Scientist: The target is NifU-like protein 2, chloroplast, from Theileria orientalis, possibly just one domain: MELNEKNVEGVFDLIRPQLSSDGGGINLCKIVDNEIFVKFTGSCIGCPYRSTTLKEAIENNLTKFLKSPNGRPICVKVLESDN

The starting nanobody, numbered sequentially along its chain: QVQLVESGGGVVQPGRSLRLSCAASGSTSYIFLMGWYRQAPGKQRELVASIFVRVGAANYADSVKGRFTISRDNSKNTMYLQMNSLKPEDTAVYYCYAIDARPPGPFTFEYTDYWGQGTQVTVSS

In silico complex, binder last:
């Protein structure tokens, strides 16, 4: 499937129940080629160990269903949120 | 387990319409993605359309964009493919498929593919 906002939101829906049960969430900010920019919300903000593991999980799920537009691996970039 | 049952295939003239149905039953609460593949004789199976079950985002092969519409009735666990302006090139066996995503651990998923038996669509004069 194409790498676009609607399909990224479709894949994000896999992880949102687990994020919500922890009191957190994820926002898609933008897509630039193979790079997906996101912000975590709620209790997910500022947890360093979680951001690396969660980033890799998101990348794995995106790569399973969506096609990179330039052949490079799909990469998630976590933007910093102010608490 | 998930069972998928297709219906609605048949023989039609070019330019006509058909609507395929796929009823899902069994342990359906983890179905994440549903869709349609087709396979013409001597060709490889190809994706026609897919839909993310919860958000409703749909995707189409270029060859069917603007002619086919995928939709889902959540209350009946039934997916539809509306096929308009049918062409001889659309002749194939159409398979319903679904992807089950079960979380064995934090943010990890085991994906299981389910396939229907197929329904024949033939477009000829």
């Amino acid at each position: 499937m194409e790498l676009n906002e609607k399909n990224v939101e479709g894949v994000f829906d896999l992880i949102r129940p687990q994020l919500s049960s922890d009191g957190g969430g994820i926002n898609l900010c933008k897509i630039v080629d193979n790079e997906i920019f996101v912000k975590f919300t709620g209790s997910c903000i500022g947890c360093p160990y979680r951001s690396t593991t969660l980033k890799e999980a998101i990348e794995n799920n995106l790569t399973k269903f969506l096609k990179s537009p330039n052949g490079r691996p799909i990469c998630v970039k976590v933007l910093e949120s102010d608490n | 387990q998930v069972q998928l049952v297709e219906s609605g295939g048949g023989v039609v003239q070019p330019g006509r319409s058909l609507r395929l149905s796929c009823a899902a039953s069994g342990s359906t609460s983890y179905i994440f993605l549903m869709g349609w593949y087709r396979q013409a004789p001597g060709k490889q199976r190809e994706l026609v359309a897919s839909i993310f079950v919860r958000v409703g985002a749909a995707n189409y092969a270029d060859s069917v964009k603007g002619r086919f519409t995928i939709s889902r009735d959540n209350s009946k666990n039934t997916m539809y493919l509306q096929m308009n302006s049918l062409k001889p090139e659309d002749t194939a066996v159409y398979y319903c498929y679904a992807i089950d995503a079960r979380p064995p651990g934090p943010f990890t998923f085991e994906y299981t593919d389910y396939w229907g038996q197929g329904t024949q669509v033939t477009v000829s004069s």

Colleague: All structures and binding changes here are computed predictions, not experimental observations.

Scientist: In the binder's CDR3, Phe107 packs against target Ile15, Gln18, Leu19 and Leu54, and its backbone hydrogen-bonds to Gln18. With p.Phe107Asn, would binding get stronger?

Colleague: No, it is predicted to weaken. Asn107 only grazes target Gln18, Leu54 and Ala57. A small polar amide probably covers this largely hydrophobic patch poorly. The starting design remains the current lead.

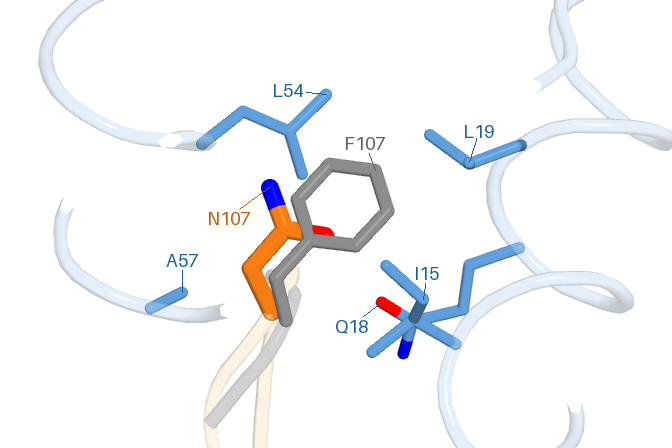
The p.Phe107Asn site with target Ile15, Gln18, Leu19, Leu54 and Ala57; the old side chain is gray, the new one orange and the target blue. In every panel, a dashed line is a polar contact in that particular model; the text follows the consensus of the predictions, so the two can differ.

Scientist: Binder Asn59, in CDR2, touches target Met1 and hydrogen-bonds to Asn7, while CDR3's Gly105 brushes target Gln18. Any penalty from p.Asn59Tyr + p.Gly105Ser?

Colleague: Yes, a large predicted penalty, with no reliable bound arrangement. Tyrosine could crowd the site, or serine could restrict the loop, but their effects can't be separated.

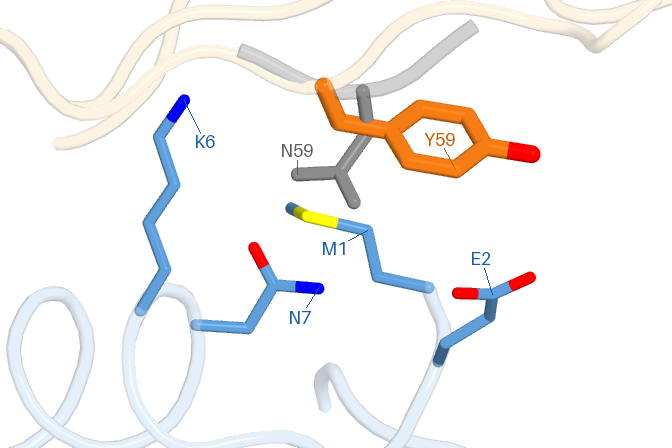
The p.Asn59Tyr site with target Met1, Glu2, Lys6 and Asn7.

Scientist: Binder Tyr111, in CDR3, lies against target Leu14, Lys64 and Phe65 and hydrogen-bonds to Asn61. How does p.Tyr111Leu affect the bound state?

Colleague: In the model it is essentially unaltered. Leu111 keeps only the Phe65 contact, so tyrosine's other interactions seem to add little overall. The current lead stays.

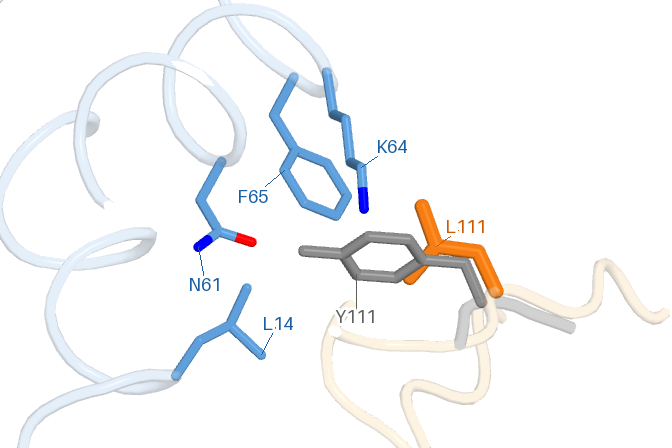
The p.Tyr111Leu site with target Leu14, Asn61, Lys64 and Phe65.

Scientist: Take that tyrosine again, together with CDR1's Leu33, which touches target Met1. Where does p.Leu33Phe + p.Tyr111Pro stand against the current lead?

Colleague: Ahead in predicted binding, so it becomes the current lead. Phe33 still touches Met1, and Pro111 rests on target Lys64 and Phe65. Binder Phe32 and Ile99 also reach Met1, and Arg54 gains a hydrogen bond to target Asp13's backbone, though some CDR2 packing disappears. Proline may brace CDR3, but this variant can't apportion the credit.

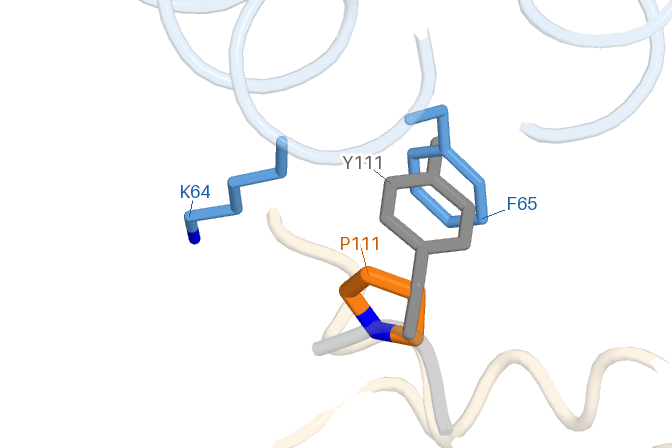
The p.Tyr111Pro site with target Lys64 and Phe65, the old binder overlaid on the new pose.

Scientist: Binder Thr108, in CDR3, skims target Asn61 and Lys64. Claim: p.Thr108Ser makes a better binder. Agree or disagree?

Colleague: Disagree; it is predicted to be about equal, and isn't kept. Ser108 hydrogen-bonds to Lys64, but such a bond may merely replace one with water.

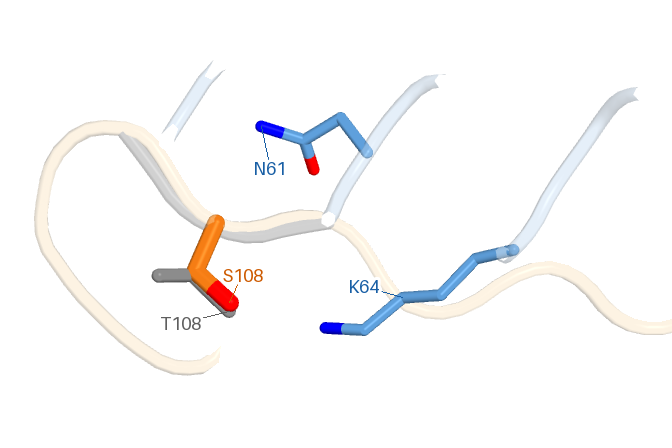
The p.Thr108Ser site with target Asn61 and Lys64.

Scientist: Binder Pro106 hardly reaches target Gln18, while Pro111 sits on Lys64 and Phe65. Would p.Pro106Asn + p.Pro111Leu strengthen binding?

Colleague: No, modelled binding weakens. Asn106 grazes target Gln18 and Thr53, and Leu111 retains only Lys64. Binder Phe32 loses target Met1, Gly10 and Val11, although CDR2 regains some packing. Removing both prolines may loosen CDR3.

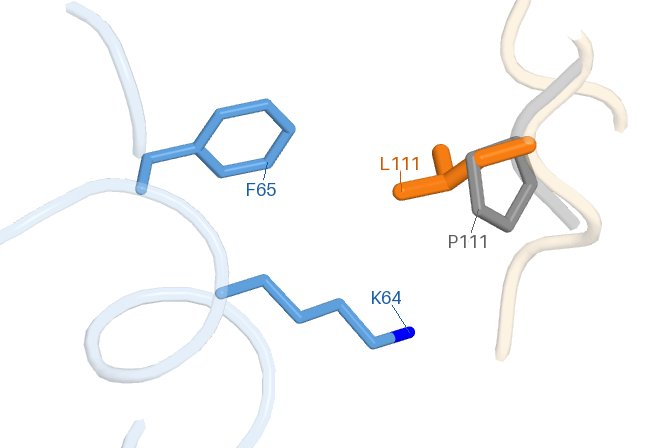
The p.Pro111Leu site with target Lys64 and Phe65, the old binder overlaid on the new pose.

Scientist: CDR3's Phe109 packs against target Leu14, Ile15 and Phe65, with a backbone hydrogen bond to Asn61. Does changing it along with Pro111, in p.Phe109His + p.Pro111Glu, carry a penalty?

Colleague: Yes, a large one in the prediction, and the pose shifts. His109 keeps only Leu14. Glu111 forms a salt bridge with target Lys64 but loses Phe65. The charge pair probably can't repay the lost hydrophobic packing.

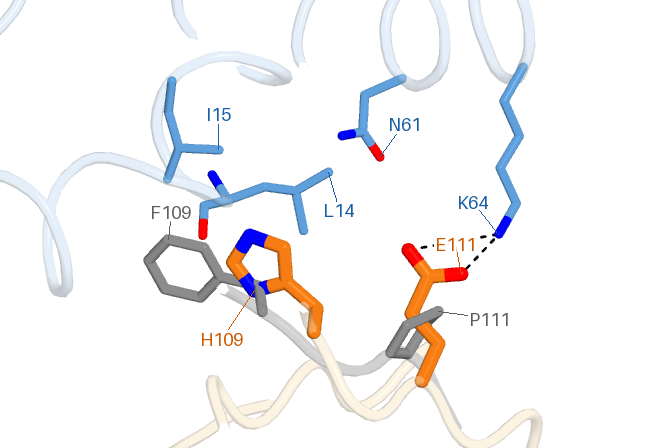
The p.Phe109His + p.Pro111Glu sites with target Leu14, Ile15, Asn61 and Lys64, the old binder overlaid on the new pose.

Scientist: Binder Phe33 touches target Met1, and CDR2's Phe52 covers Met1, Lys6, Asn7 and Gly10. What does p.Phe33Leu + p.Phe52Tyr do to the bound state?

Colleague: It is predicted to destabilise it. Leu33 keeps Met1. Tyr52 hydrogen-bonds to Asn7 but packs only on Gly10. The hydroxyl may pull the ring from its seat, though neither replacement is isolated here.

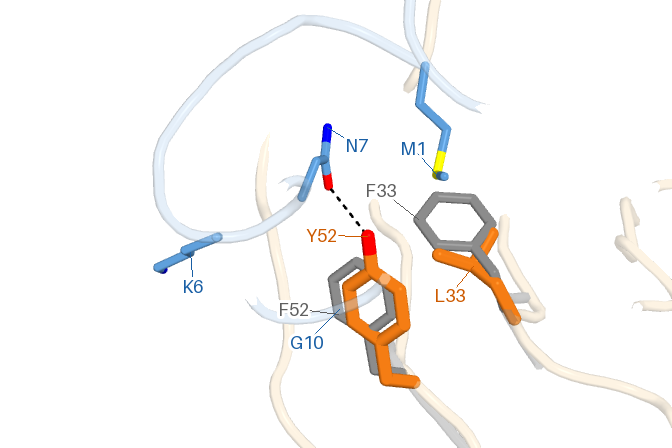
The p.Phe52Tyr and p.Phe33Leu sites with target Met1, Lys6, Asn7 and Gly10.

Scientist: CDR2's Arg54 forms a salt bridge with target Asp13 and hydrogen-bonds to its backbone. Changing Pro111 too, over target Lys64 and Phe65, where does p.Arg54Pro + p.Pro111Leu stand?

Colleague: Far behind the current lead in the predictions, without a trustworthy pose. Proline can't supply arginine's charge or hydrogen bonds and may distort CDR2, but the CDR3 replacement could also be responsible.

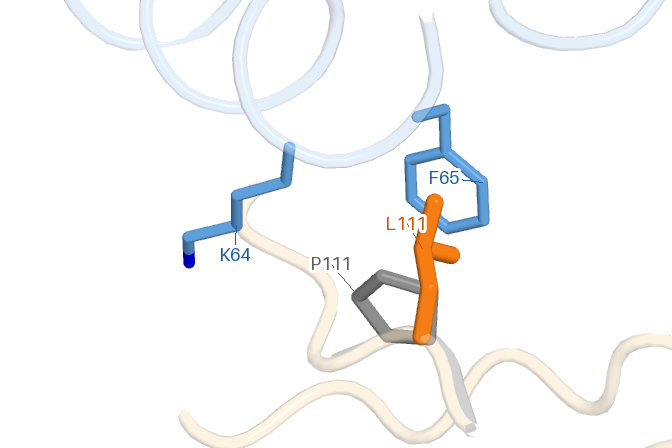
The p.Pro111Leu site with target Lys64 and Phe65, the variant overlaid on the earlier design's pose.

Scientist: Binder Phe107 still covers target Ile15, Gln18, Leu19 and Leu54, its backbone bonding to Gln18 and Asn61. I claim p.Phe107Leu binds better. Do you agree?

Colleague: No, it comes out about equal in the model, and isn't kept. Leu107 only brushes target Gln18, Thr53 and Ala57, and the binder shifts. In CDR1, Tyr30 gains target Pro17, Phe33 gains Phe65, and Phe32 trades Met1, Gly10 and Val11 for Asp13. Those new contacts may offset the losses.

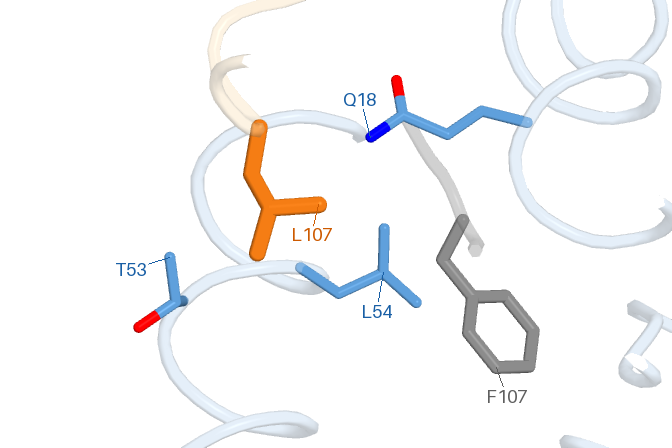
The p.Phe107Leu site with target Gln18, Thr53 and Leu54, the old binder overlaid on the new pose.

Scientist: Binder Pro104, in CDR3, has no persistent target contact. Would p.Pro104Ala make binding stronger?

Colleague: Yes, it is predicted to, and this becomes the current lead. Ala104 has no persistent contact either, so contacts don't explain the gain. Perhaps the freer backbone lets the loop settle more comfortably.

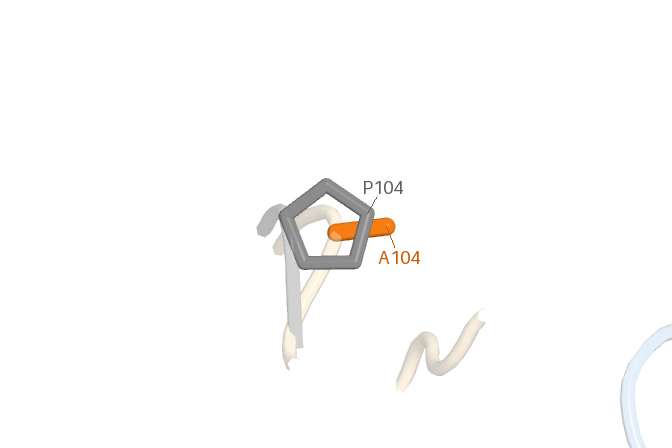
The p.Pro104Ala site, with no target residue near enough to draw.

Scientist: CDR1's Ile31 makes no lasting target contact, and CDR2's Val55 just grazes target Asp13. Is there a cost to p.Ile31Leu + p.Val55Asp?

Colleague: None; it's a predicted bonus, and both replacements join the current lead. Leu31 still makes no lasting contact, and Asp55 puts a negative charge near Asp13, normally unfavorable. Binder Arg54 does regain packing on Asp13, and Asp55 might help position it, but the contacts leave the cause unclear.

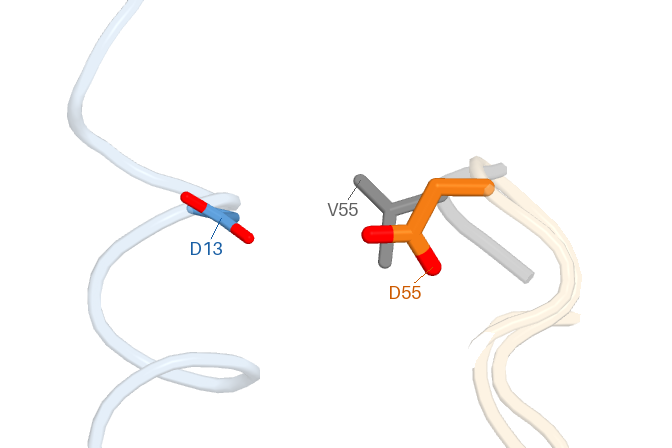
The p.Val55Asp site with target Asp13.

Scientist: Binder Phe52 now lies on target Lys6, Asn7 and Gly10, and Phe109 on Leu14, Ile15 and Phe65. How would you characterise the effect of p.Phe52Leu + p.Phe109Arg?

Colleague: The modelled complex is destabilised. Leu52 only skims its neighbors. Arg109 keeps Leu14, Phe65 and the backbone bond to target Asn61, and adds a hydrogen bond to Leu14's backbone, but loses Ile15. Flat nonpolar rings probably fit these surfaces better, though either replacement could dominate.

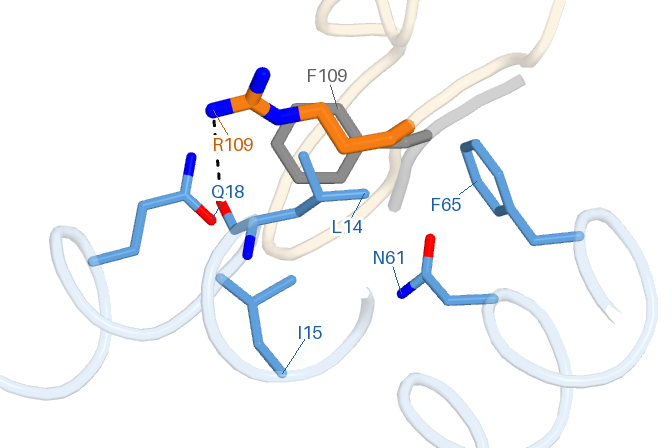
The p.Phe109Arg site with target Leu14, Ile15, Gln18, Asn61 and Phe65.

Scientist: With binder Phe33 on target Met1, and Phe107 on Ile15, Gln18, Leu19 and Leu54, where does p.Phe33Leu + p.Phe107Leu stand?

Colleague: Level with the current lead in predicted binding, so the phenylalanines stay. Leu33 holds Met1, while Leu107 packs against target Ile15, Gln18 and Ala57 and keeps the backbone bonds to Gln18 and Asn61. Given the earlier asparagine result, position 107 seems to need nonpolar bulk more than a ring.

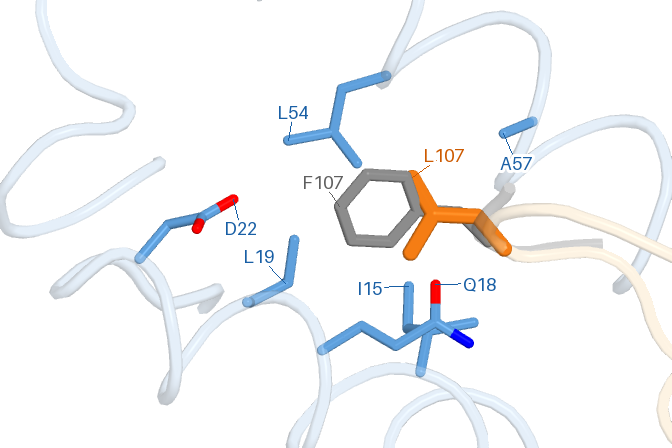
The p.Phe107Leu site with target Ile15, Gln18, Leu19, Asp22, Leu54 and Ala57.

Scientist: Binder Phe109 and Pro111 together cover target Leu14, Ile15, Lys64 and Phe65. Claim: p.Phe109Gly + p.Pro111Asn improves binding. Agree?

Colleague: Disagree; predicted binding is far worse, and no dependable pose emerges. Together the replacements remove hydrophobic surface and backbone restraint, probably leaving CDR3 poorly anchored.

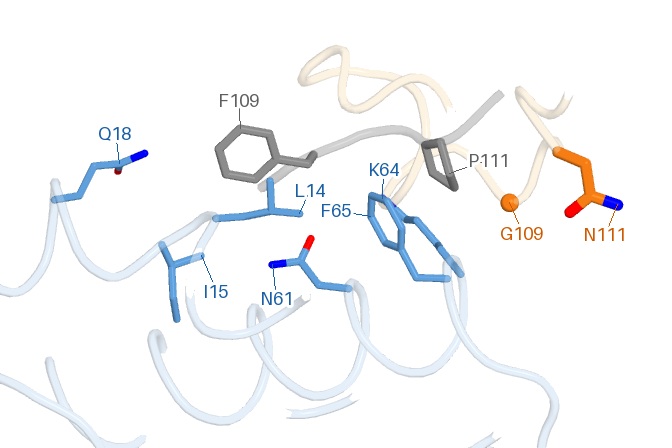
The p.Phe109Gly + p.Pro111Asn sites with target Leu14, Ile15, Gln18, Asn61, Lys64 and Phe65, the variant overlaid on the earlier design's pose.

Scientist: Would p.Pro111Leu alone, replacing the binder's proline against target Lys64 and Phe65, tighten binding?

Colleague: No, it is predicted to weaken greatly. Leu111 retains only Phe65. Binder Phe32 and Ile99 lose target Met1, and Ala101 loses Leu14, despite some CDR2 gains. This isolates the position. Since leucine earlier matched tyrosine, proline probably offers something both lack, a backbone constraint that places neighboring residues.

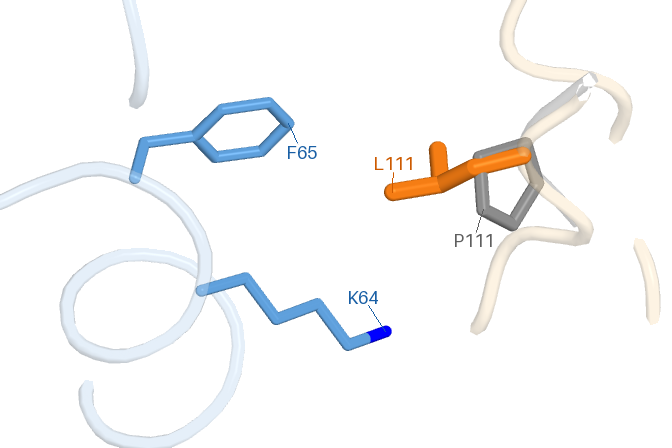
The p.Pro111Leu site with target Lys64 and Phe65, the old binder overlaid on the new pose.

Scientist: CDR3's Glu110 packs against target Lys64 and forms a salt bridge with it. Any penalty from p.Glu110Gln?

Colleague: None predicted, and no bonus either, so glutamate stays. Gln110 only brushes target Lys64 and Phe65. The bridge may gain little over leaving both charges in water.

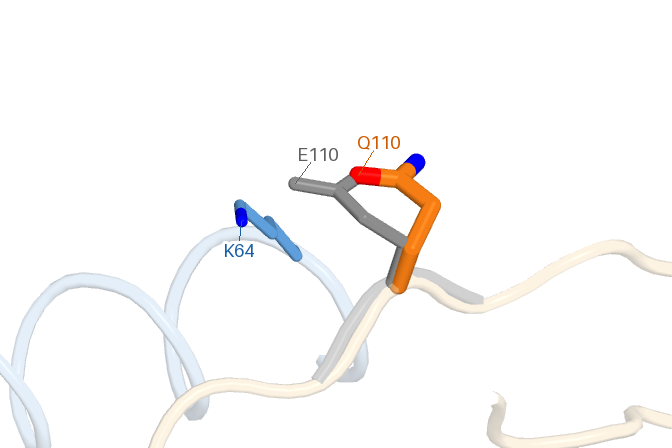
The p.Glu110Gln site with target Lys64.

Scientist: Binder Tyr97, at the base of CDR3, has no consistent target contact. What is the impact of p.Tyr97Leu on the bound state?

Colleague: It is about unaltered in the model. Leu97 makes no consistent contact either, suggesting this position contributes little directly. The current lead stands.

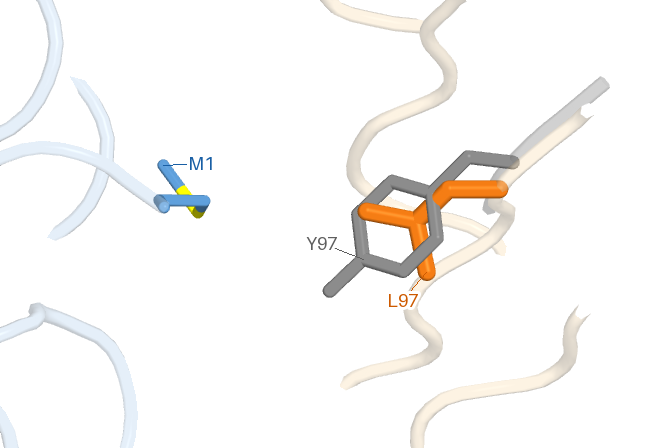
The p.Tyr97Leu site with target Met1.

Scientist: Which design is best overall?

Colleague: The one carrying p.Ile31Leu + p.Leu33Phe + p.Val55Asp + p.Pro104Ala + p.Tyr111Pro. It is predicted to bind far better than the start, with a confidently modelled interface.

Its sequence is: QVQLVESGGGVVQPGRSLRLSCAASGSTSYLFFMGWYRQAPGKQRELVASIFVRDGAANYADSVKGRFTISRDNSKNTMYLQMNSLKPEDTAVYYCYAIDARPAGPFTFEPTDYWGQGTQVTVSS

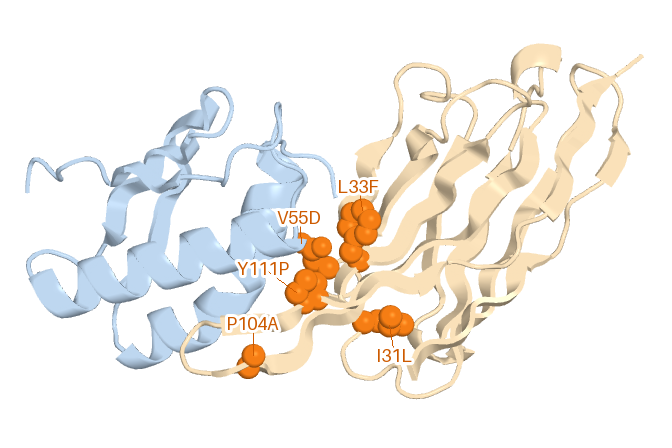
The whole final complex, with the target pale blue, the binder pale orange and side chains that differ from the start as orange spheres.

Scientist: So what does this target want from a binder?

Colleague: The predictions favor nonpolar coverage of its helices. Binder Phe32 spans target Gly10, Val11, Leu14 and Phe65, although it is never varied. Phe109 covers Leu14, Ile15 and Phe65, with Ile99 and Ala101 also on Phe65. Position 107 takes phenylalanine or leucine near target Ile15 and Gln18, and position 33 tolerates either against Met1. The backbones of binder residues 107 and 109 add hydrogen bonds to target Asn61.

In CDR2, they favor keeping Phe52 over target Lys6, Asn7 and Gly10, Arg54 paired with Asp13, and Asn59 beside Lys6, though these three are only changed alongside other replacements. Loop shape appears important too, with proline favored at binder position 111 and alanine over proline at 104. Leu31 and Asp55 are supported only as a pair.

They argue against giving up Pro111, putting a small polar residue at 107, or trading hydrophobic packing for a new hydrogen bond or salt bridge. Polar contacts to target Lys64 make little predicted difference.